Student: A proline set within a helix marks this site on FliS, a bacterial flagellar export chaperone. The binder is a nanobody, and residues are numbered sequentially along each chain, not by an antibody scheme.

The target sequence is: MKQPGPQYLKTMVETASPVRNIVALYEKCLLHLTSARKSLAAGEIACKAESLRKAMDILFYLDKALDGAEPEAAQPLHASYQMILAQLSVANSENSPEALGLAEKWLAGLLEAWQGIAPDGKKTGPGGKYP

The starting nanobody is: QLQLVESGGGLVQPGGSLRLSCEASGFTVSLFIMGWYRQAPGKQRELVAFIFGGGLTYYADSVKGRFTISRDNAKNTVYLQMNSLRPEDTAIYYCAAIGVSLGILTAYWGKGTPVTVSS

Modelled complex:
């Protein structure tokens, strides 16, 4: 297979599914919340705080990444990330399992929504070049 | 391909009620972030309410307690029940589905249904 002409170098273009990357970040965030909940139940306050910090860092990154999206489409996600961050701040400062649980529920709902956007794994149709 | 069709708009007196419907085809509403936006004359389109795949809902402060978003999965339809309507609610109301196109988060819009609240 021949590469394009000599002036054209292969550029690093992100062609991976951006939805899959977002799902992975949500899943990692939820894992940190699970760790925080376990630490809180065990009275391990420093570990709980570190786990919540890691979760909040992911949410801050996700919220900042919305700067490249269509503004109107981003509004529900901006609002959701701000609500989750507020609940995690309460969970951290008050050691509140209830605030942590609400944050987990909201994040899980967002994860489900992103997974619903995930592409249909089947390709069919007369124009296809595969079986 | 996604298609969203709004209905239920009209003329209503202050204090009245309307129920907007958004019938979807080409996708399943329960698997998406579905929302209602509105655009008053001369203003930017603003978020009114949205519902997530798990049934979690969010409302703009200006409509909390008066508007309710809901979903009927059997009919693949999202509703906006609007109670205690005010002249300030006068707008074209748009149904939206939030998805990803070419790696970018985008809203897929219906054509809109006008609502007028007037004495």

How do they meet?

Tutor: Every structure and binding outcome here is a computed prediction, not a measurement. That proline, target Pro76, lies against the binder's framework Leu47, CDR2 Phe50 and CDR3 Ile98. Framework Tyr37, Arg45 and Trp109 gather around target Glu72, while CDR2 reaches target Trp106 and CDR3 reaches target Trp114.

Student: In the first trial, is binding lower or higher after Phe52→Leu/Ala107→Glu?

Tutor: Predicted binding is far lower. Originally, CDR2 Phe52 rests on target Ser80 and Leu110, and CDR3 Ala107 on target Ala73. The variant cannot be placed reliably. Losing a ring or crowding a charge against a helix could each be responsible.

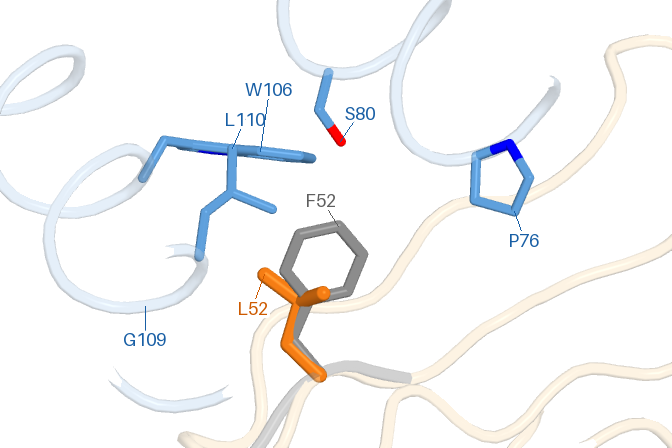
Phe52→Leu laid onto the earlier pose near target Ser80, Trp106 and Leu110, with the old side chain gray, the new one orange and target residues blue. The close-ups each come from a single predicted structure, whose polar contacts are dashed; some don't hold up in repeat predictions, and the text doesn't count them.

Student: Following Leu56→Ala/Leu105→Tyr, how does the binder compare with the start?

Tutor: It is predicted to bind worse. In CDR2, alanine only grazes target Trp106, which leucine covered. In CDR3, Tyr105 keeps the backbone hydrogen bond with target Glu70 and the packing on target Leu77 and Trp114, but trades target Ala73 and Ala74 for Leu66 as the pose shifts. Either size change may spoil the fit.

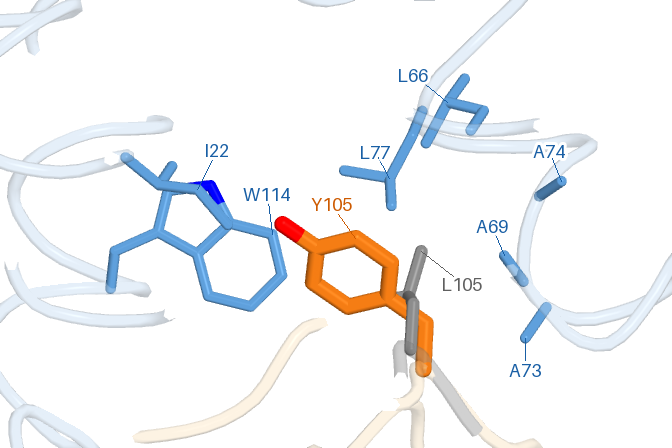
Leu105→Tyr among target Leu66, Ala73, Ala74, Leu77 and Trp114.

Student: Is binding lost or gained with Gly99→Leu?

Tutor: It is preserved in the prediction. This CDR3 glycine only brushes target Ile117, and leucine finds no lasting partner, so the added bulk seems unused. The start remains the best design so far.

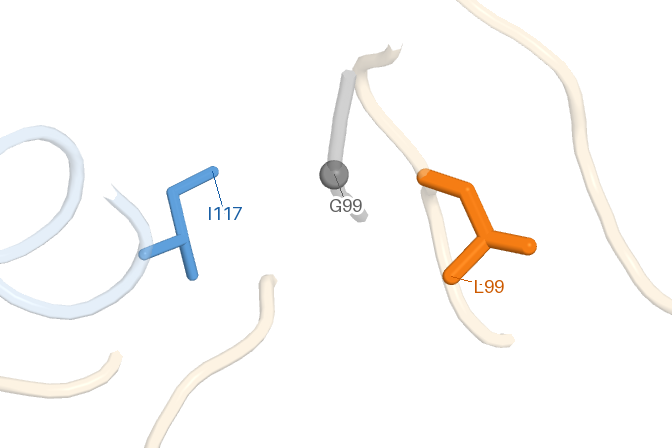
Gly99→Leu with target Ile117.

Student: Is the Ala107→Lys variant a weaker or stronger partner?

Tutor: Much weaker, by prediction. Alanine's methyl group fits against target Ala73, whereas lysine leaves no dependable pose. Both charges have now fared badly here, which suggests a shortage of room, though only lysine is tested alone.

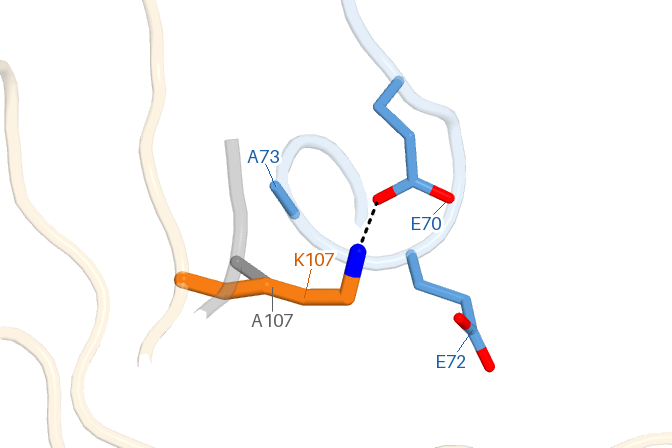
Ala107→Lys beside target Glu70, Glu72 and Ala73.

Student: Is binding lower or higher after Leu31→Arg/Thr106→Ser?

Tutor: Higher, as computed, and both swaps carry forward. In CDR1, Arg31 lies on target Gly116 as leucine did. In CDR3, Thr106 only skimmed target Glu70 and Ala73, but Ser106 hydrogen-bonds to that glutamate. The pose shifts, and the backbone of binder Leu47 bonds to target Gln75. These bonds may explain the gain, but neither swap can take sole credit.

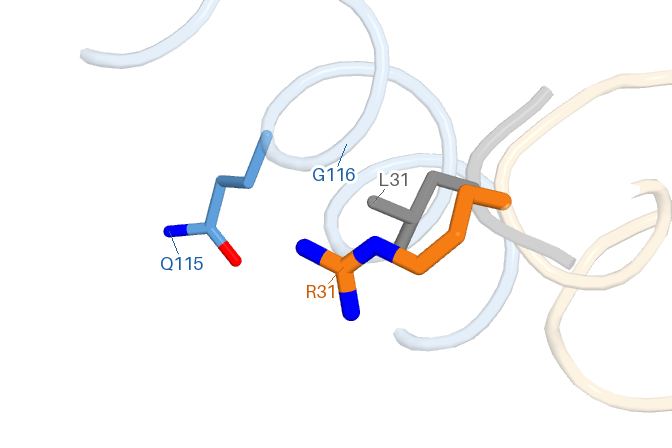
Leu31→Arg near target Gln115 and Gly116.

Student: Following Phe50→Leu, how does the binder compare with the best design so far?

Tutor: It is expected to bind far worse. Phe50 sits on target Pro76, and with leucine no trustworthy pose emerges. Aromatic faces pair well with proline rings, so a branched hydrophobic side chain is probably a poor substitute.

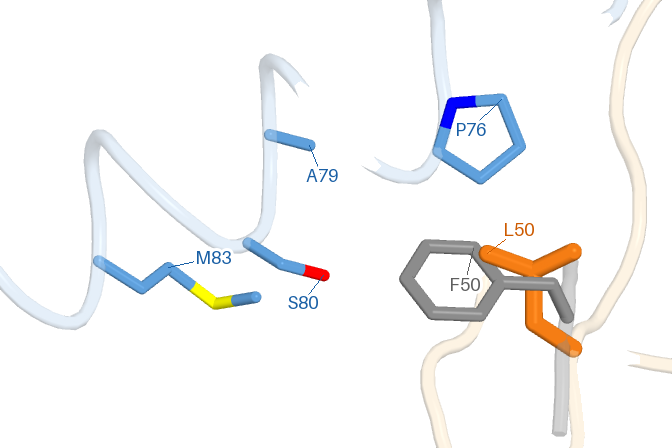
Phe50→Leu with target Pro76, Ala79, Ser80 and Met83.

Student: Is binding lost or gained with Tyr58→Glu?

Tutor: Predicted binding declines. In CDR2, Tyr58 covers target Ala79 and Met83, while glutamate merely grazes target Trp106. A carboxylate prefers water and likely offers this nonpolar patch little.

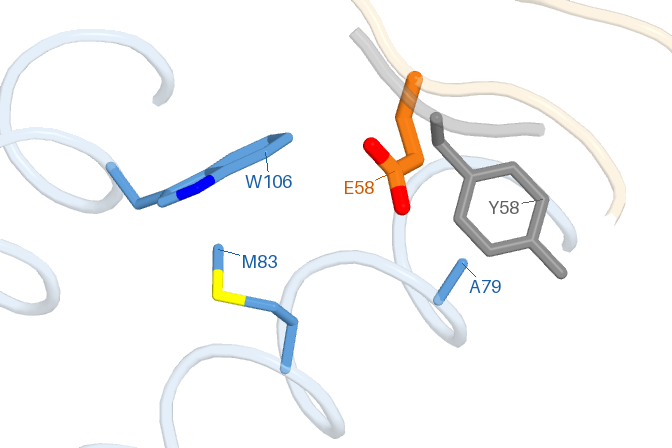
Tyr58→Glu near target Ala79, Met83 and Trp106.

Student: Is the Phe50→His/Val100→Trp variant a weaker or stronger partner?

Tutor: Weaker, the prediction says. His50 still meets target Pro76. In CDR3, Trp100 keeps valine's contacts with target Val19 and Trp114 and adds target Pro18 and Ile22, so touching more is no guarantee of improvement. The more polar histidine ring or the bulky tryptophan could be the cost.

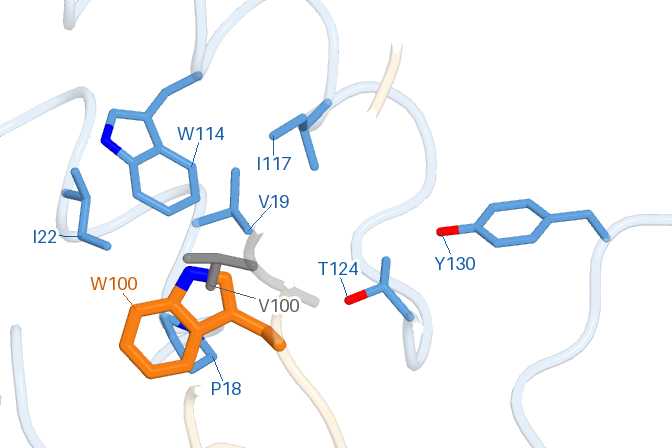
Val100→Trp among target Pro18, Val19, Ile22 and Trp114.

Student: Is binding lower or higher after Phe50→Leu/Ser106→Thr?

Tutor: Far lower in the prediction, with no reliable pose. The swaps replace the ring on target Pro76 and the serine bonded to target Glu70. Phe50→Leu alone already causes a large drop, so this trial says little about threonine.

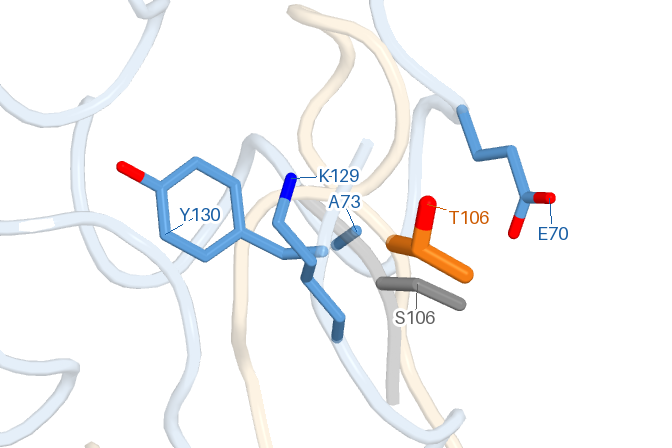
Ser106→Thr with target Glu70, Ala73, Lys129 and Tyr130.

Student: How does Arg31→Lys/Ile104→Tyr compare with the best design so far?

Tutor: It is predicted to bind comparably. Arg31 rests on target Gly116, and CDR3 Ile104 on target Lys129. Afterward, lysine only brushes target Gly116 and Ile117, and tyrosine target Ala69. Both positions seem tolerant, unless opposing effects cancel. Neither swap is kept.

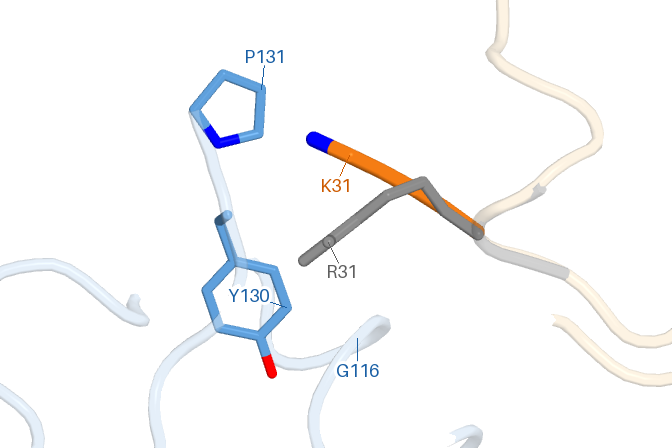
Arg31→Lys near target Gly116, Tyr130 and Pro131, with the old binder laid onto the new pose.

Student: Is binding lost or gained with Ile98→Thr?

Tutor: Computed binding holds about level. Threonine keeps target Ala73 but gives up target Pro76. As the pose shifts, some framework contacts go, while binder Phe50 gains target Ala79 and binder Leu56 gains target Met83, perhaps in compensation. Ile98 stays.

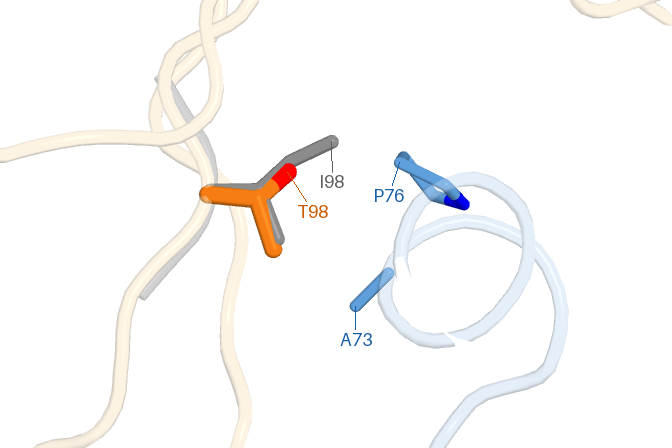
Ile98→Thr beside target Ala73 and Pro76, with the old binder laid onto the new pose.

Student: Is the Gly53→Glu/Ile98→Leu variant a weaker or stronger partner?

Tutor: Much weaker, as modelled, and its placement is uncertain. CDR2 Gly53 lies just within reach of target Ala113, where glutamate may not fit. Leucine also branches differently from the isoleucine on target Ala73 and Pro76. The tolerance for Thr98 casts suspicion on glutamate without isolating it.

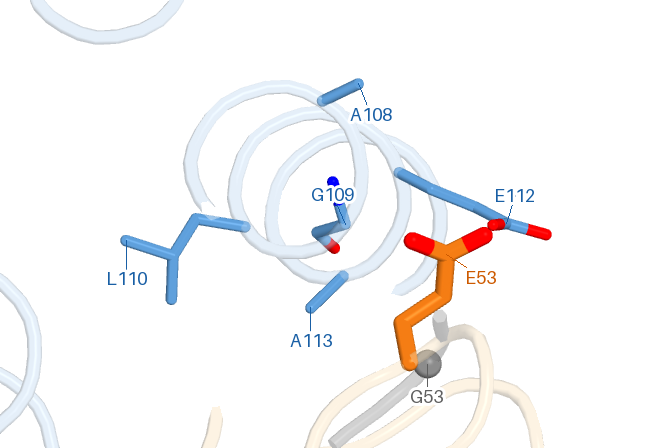
Gly53→Glu laid onto the earlier pose near target Gly109, Glu112 and Ala113.

Student: Is binding lower or higher after Val100→Ile?

Tutor: Neither; the prediction is essentially the same. Both side chains lean on target Val19 and Trp114, so the extra carbon apparently adds little. Valine stays.

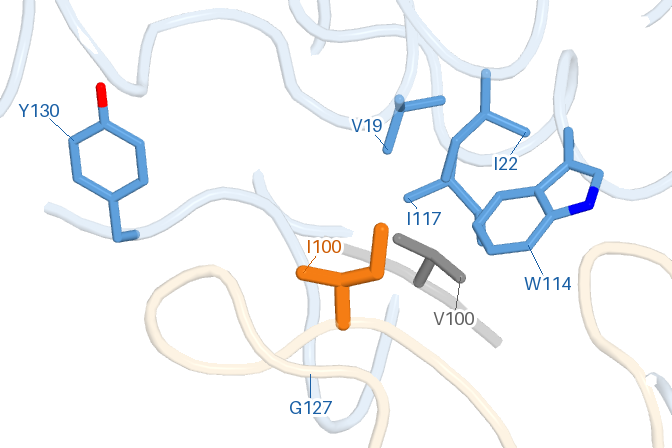
Val100→Ile with target Val19, Ile22 and Trp114.

Student: Following Leu56→Arg, how does the binder compare?

Tutor: It is expected to bind worse than the best design so far. Leu56 lies against target Lys105 and Trp106. Arginine keeps the tryptophan contact but brings its positive charge close to the lysine's, making repulsion a plausible cause.

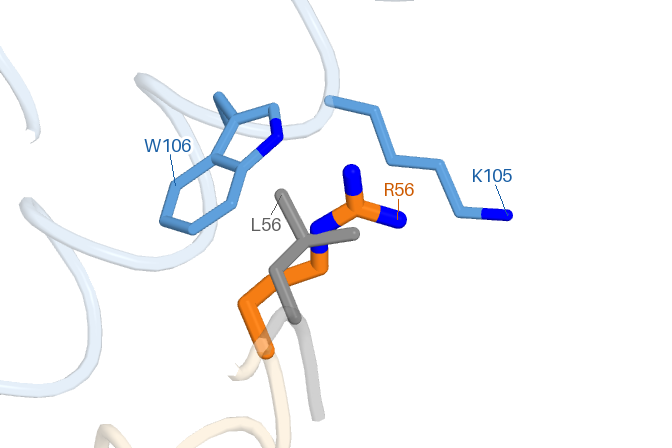
Leu56→Arg beside target Lys105 and Trp106.

Student: Is binding lost or gained with Ser101→Phe?

Tutor: It is predicted to be preserved. Neither residue makes a stable target contact from this CDR3 position, so the ring seems to find nothing to cover, though nearby contacts rearrange. The swap is not kept.

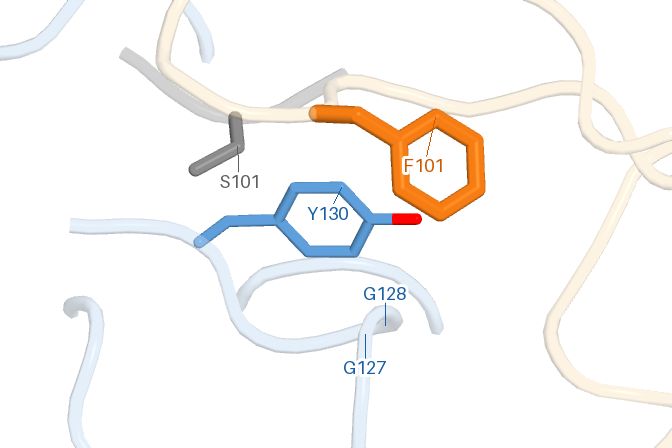
Ser101→Phe with target Gly127, Gly128 and Tyr130, the old binder laid onto the new pose.

Student: Is the Gly54→Ser variant a weaker or stronger partner?

Tutor: Stronger, by prediction, and it becomes the best design so far. In CDR2, Gly54 hardly reaches target Glu112. Serine nestles against target Gly109 and Glu112 and hydrogen-bonds to that glycine's backbone. A glycine leaves a helix's backbone accessible, which probably suits a small hydroxyl side chain. In the shifted pose, binder Leu105 also regains its backbone bond with target Glu70.

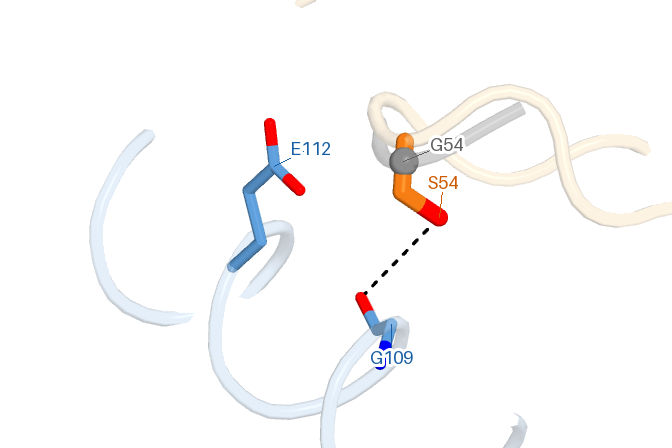
Gly54→Ser near target Gly109 and Glu112, with the old binder laid onto the new pose.

Student: Is binding lower or higher after Val100→Lys/Ile104→Val?

Tutor: Far lower, as computed, with no credible pose. Val100 sits on hydrophobic target Val19 and Trp114, whereas Ile104 now only skims target Gly68 and Ala69. Burying lysine's charge is the likelier problem, although the swaps are not separated.

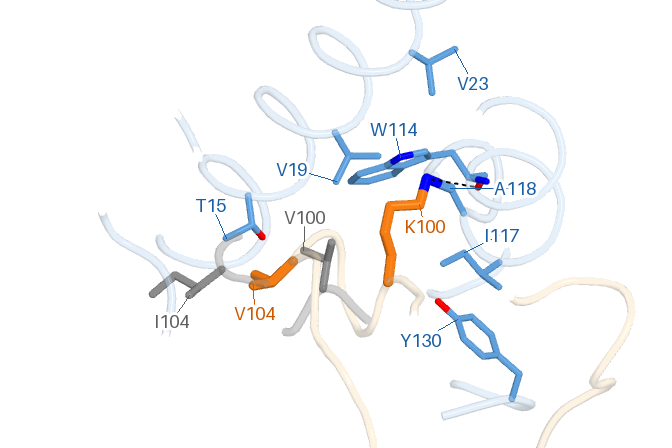
Val100→Lys/Ile104→Val with target Val19, Val23, Trp114 and Ile117.

Student: Following Ser101→Arg, how does the binder compare with the best design so far?

Tutor: It is predicted to bind far better, and the swap is kept. Serine has no lasting partner, and arginine only brushes target Asp120 and Gly121, so direct contact hardly explains so large a gain. Attraction to the aspartate may help, as neutral phenylalanine made little difference. Elsewhere, binder Arg31 gains a backbone bond with target Ala118, binder Ser106 bonds to target Glu70, and binder Ser54 reaches target Ala113, while binder Val100 leaves target Val19.

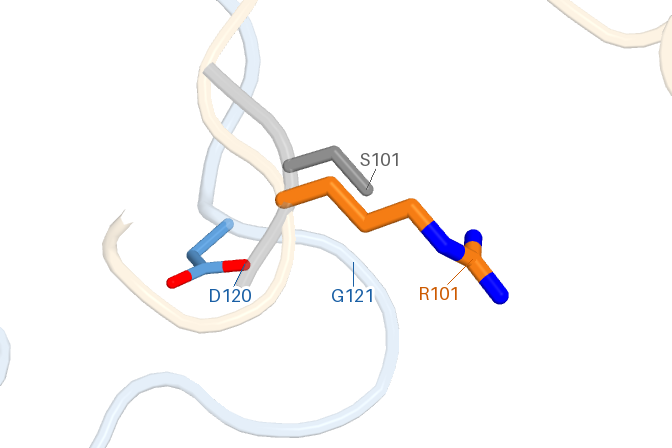
Ser101→Arg near target Asp120 and Gly121.

Student: Which design is best overall?

Tutor: The one carrying Leu31→Arg/Gly54→Ser/Ser101→Arg/Thr106→Ser. Its predicted binding is far better than the start's, and its interface is modelled with confidence.

Its sequence is: QLQLVESGGGLVQPGGSLRLSCEASGFTVSRFIMGWYRQAPGKQRELVAFIFGSGLTYYADSVKGRFTISRDNAKNTVYLQMNSLRPEDTAIYYCAAIGVRLGILSAYWGKGTPVTVSS

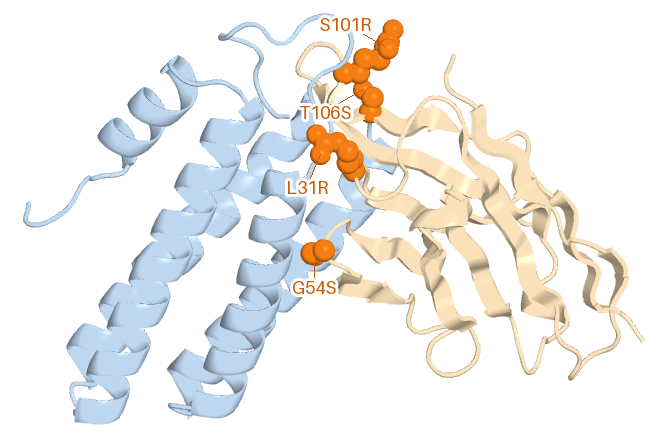
The whole final complex, with the target pale blue, the binder pale orange and side chains that differ from the start as orange spheres.

Student: So what does this target want from a binder?

Tutor: The predictions favor a nonpolar center with polar contacts around it. Target Pro76 is best served by aromatic Phe50, flanked by binder Ile33, Leu47 and Ile98, though threonine is tolerated at 98. Binder Leu56 and Tyr58 cover target Trp106 and Ala79, respectively. Binder Phe52 and Leu105 also look worth keeping, although each is changed only in a pair.

Around that center, framework Tyr37 and Arg45 hold target Glu72 through a hydrogen bond and a salt bridge. Small hydrogen-bonding side chains are favored at binder 54, facing target Gly109, and possibly at binder 106, facing target Glu70, where serine arrives together with Arg31. Arginine is favored at binder 101, near target Asp120, which also bonds to the backbone of binder Leu102 and Gly103.

On the binder, the predictions argue against leucine at 50, positive charge at 56, glutamate at 58 and long charged side chains at 107. Less certainly, they favor keeping glycine at 53 and a modest hydrophobic residue, valine or isoleucine, at 100.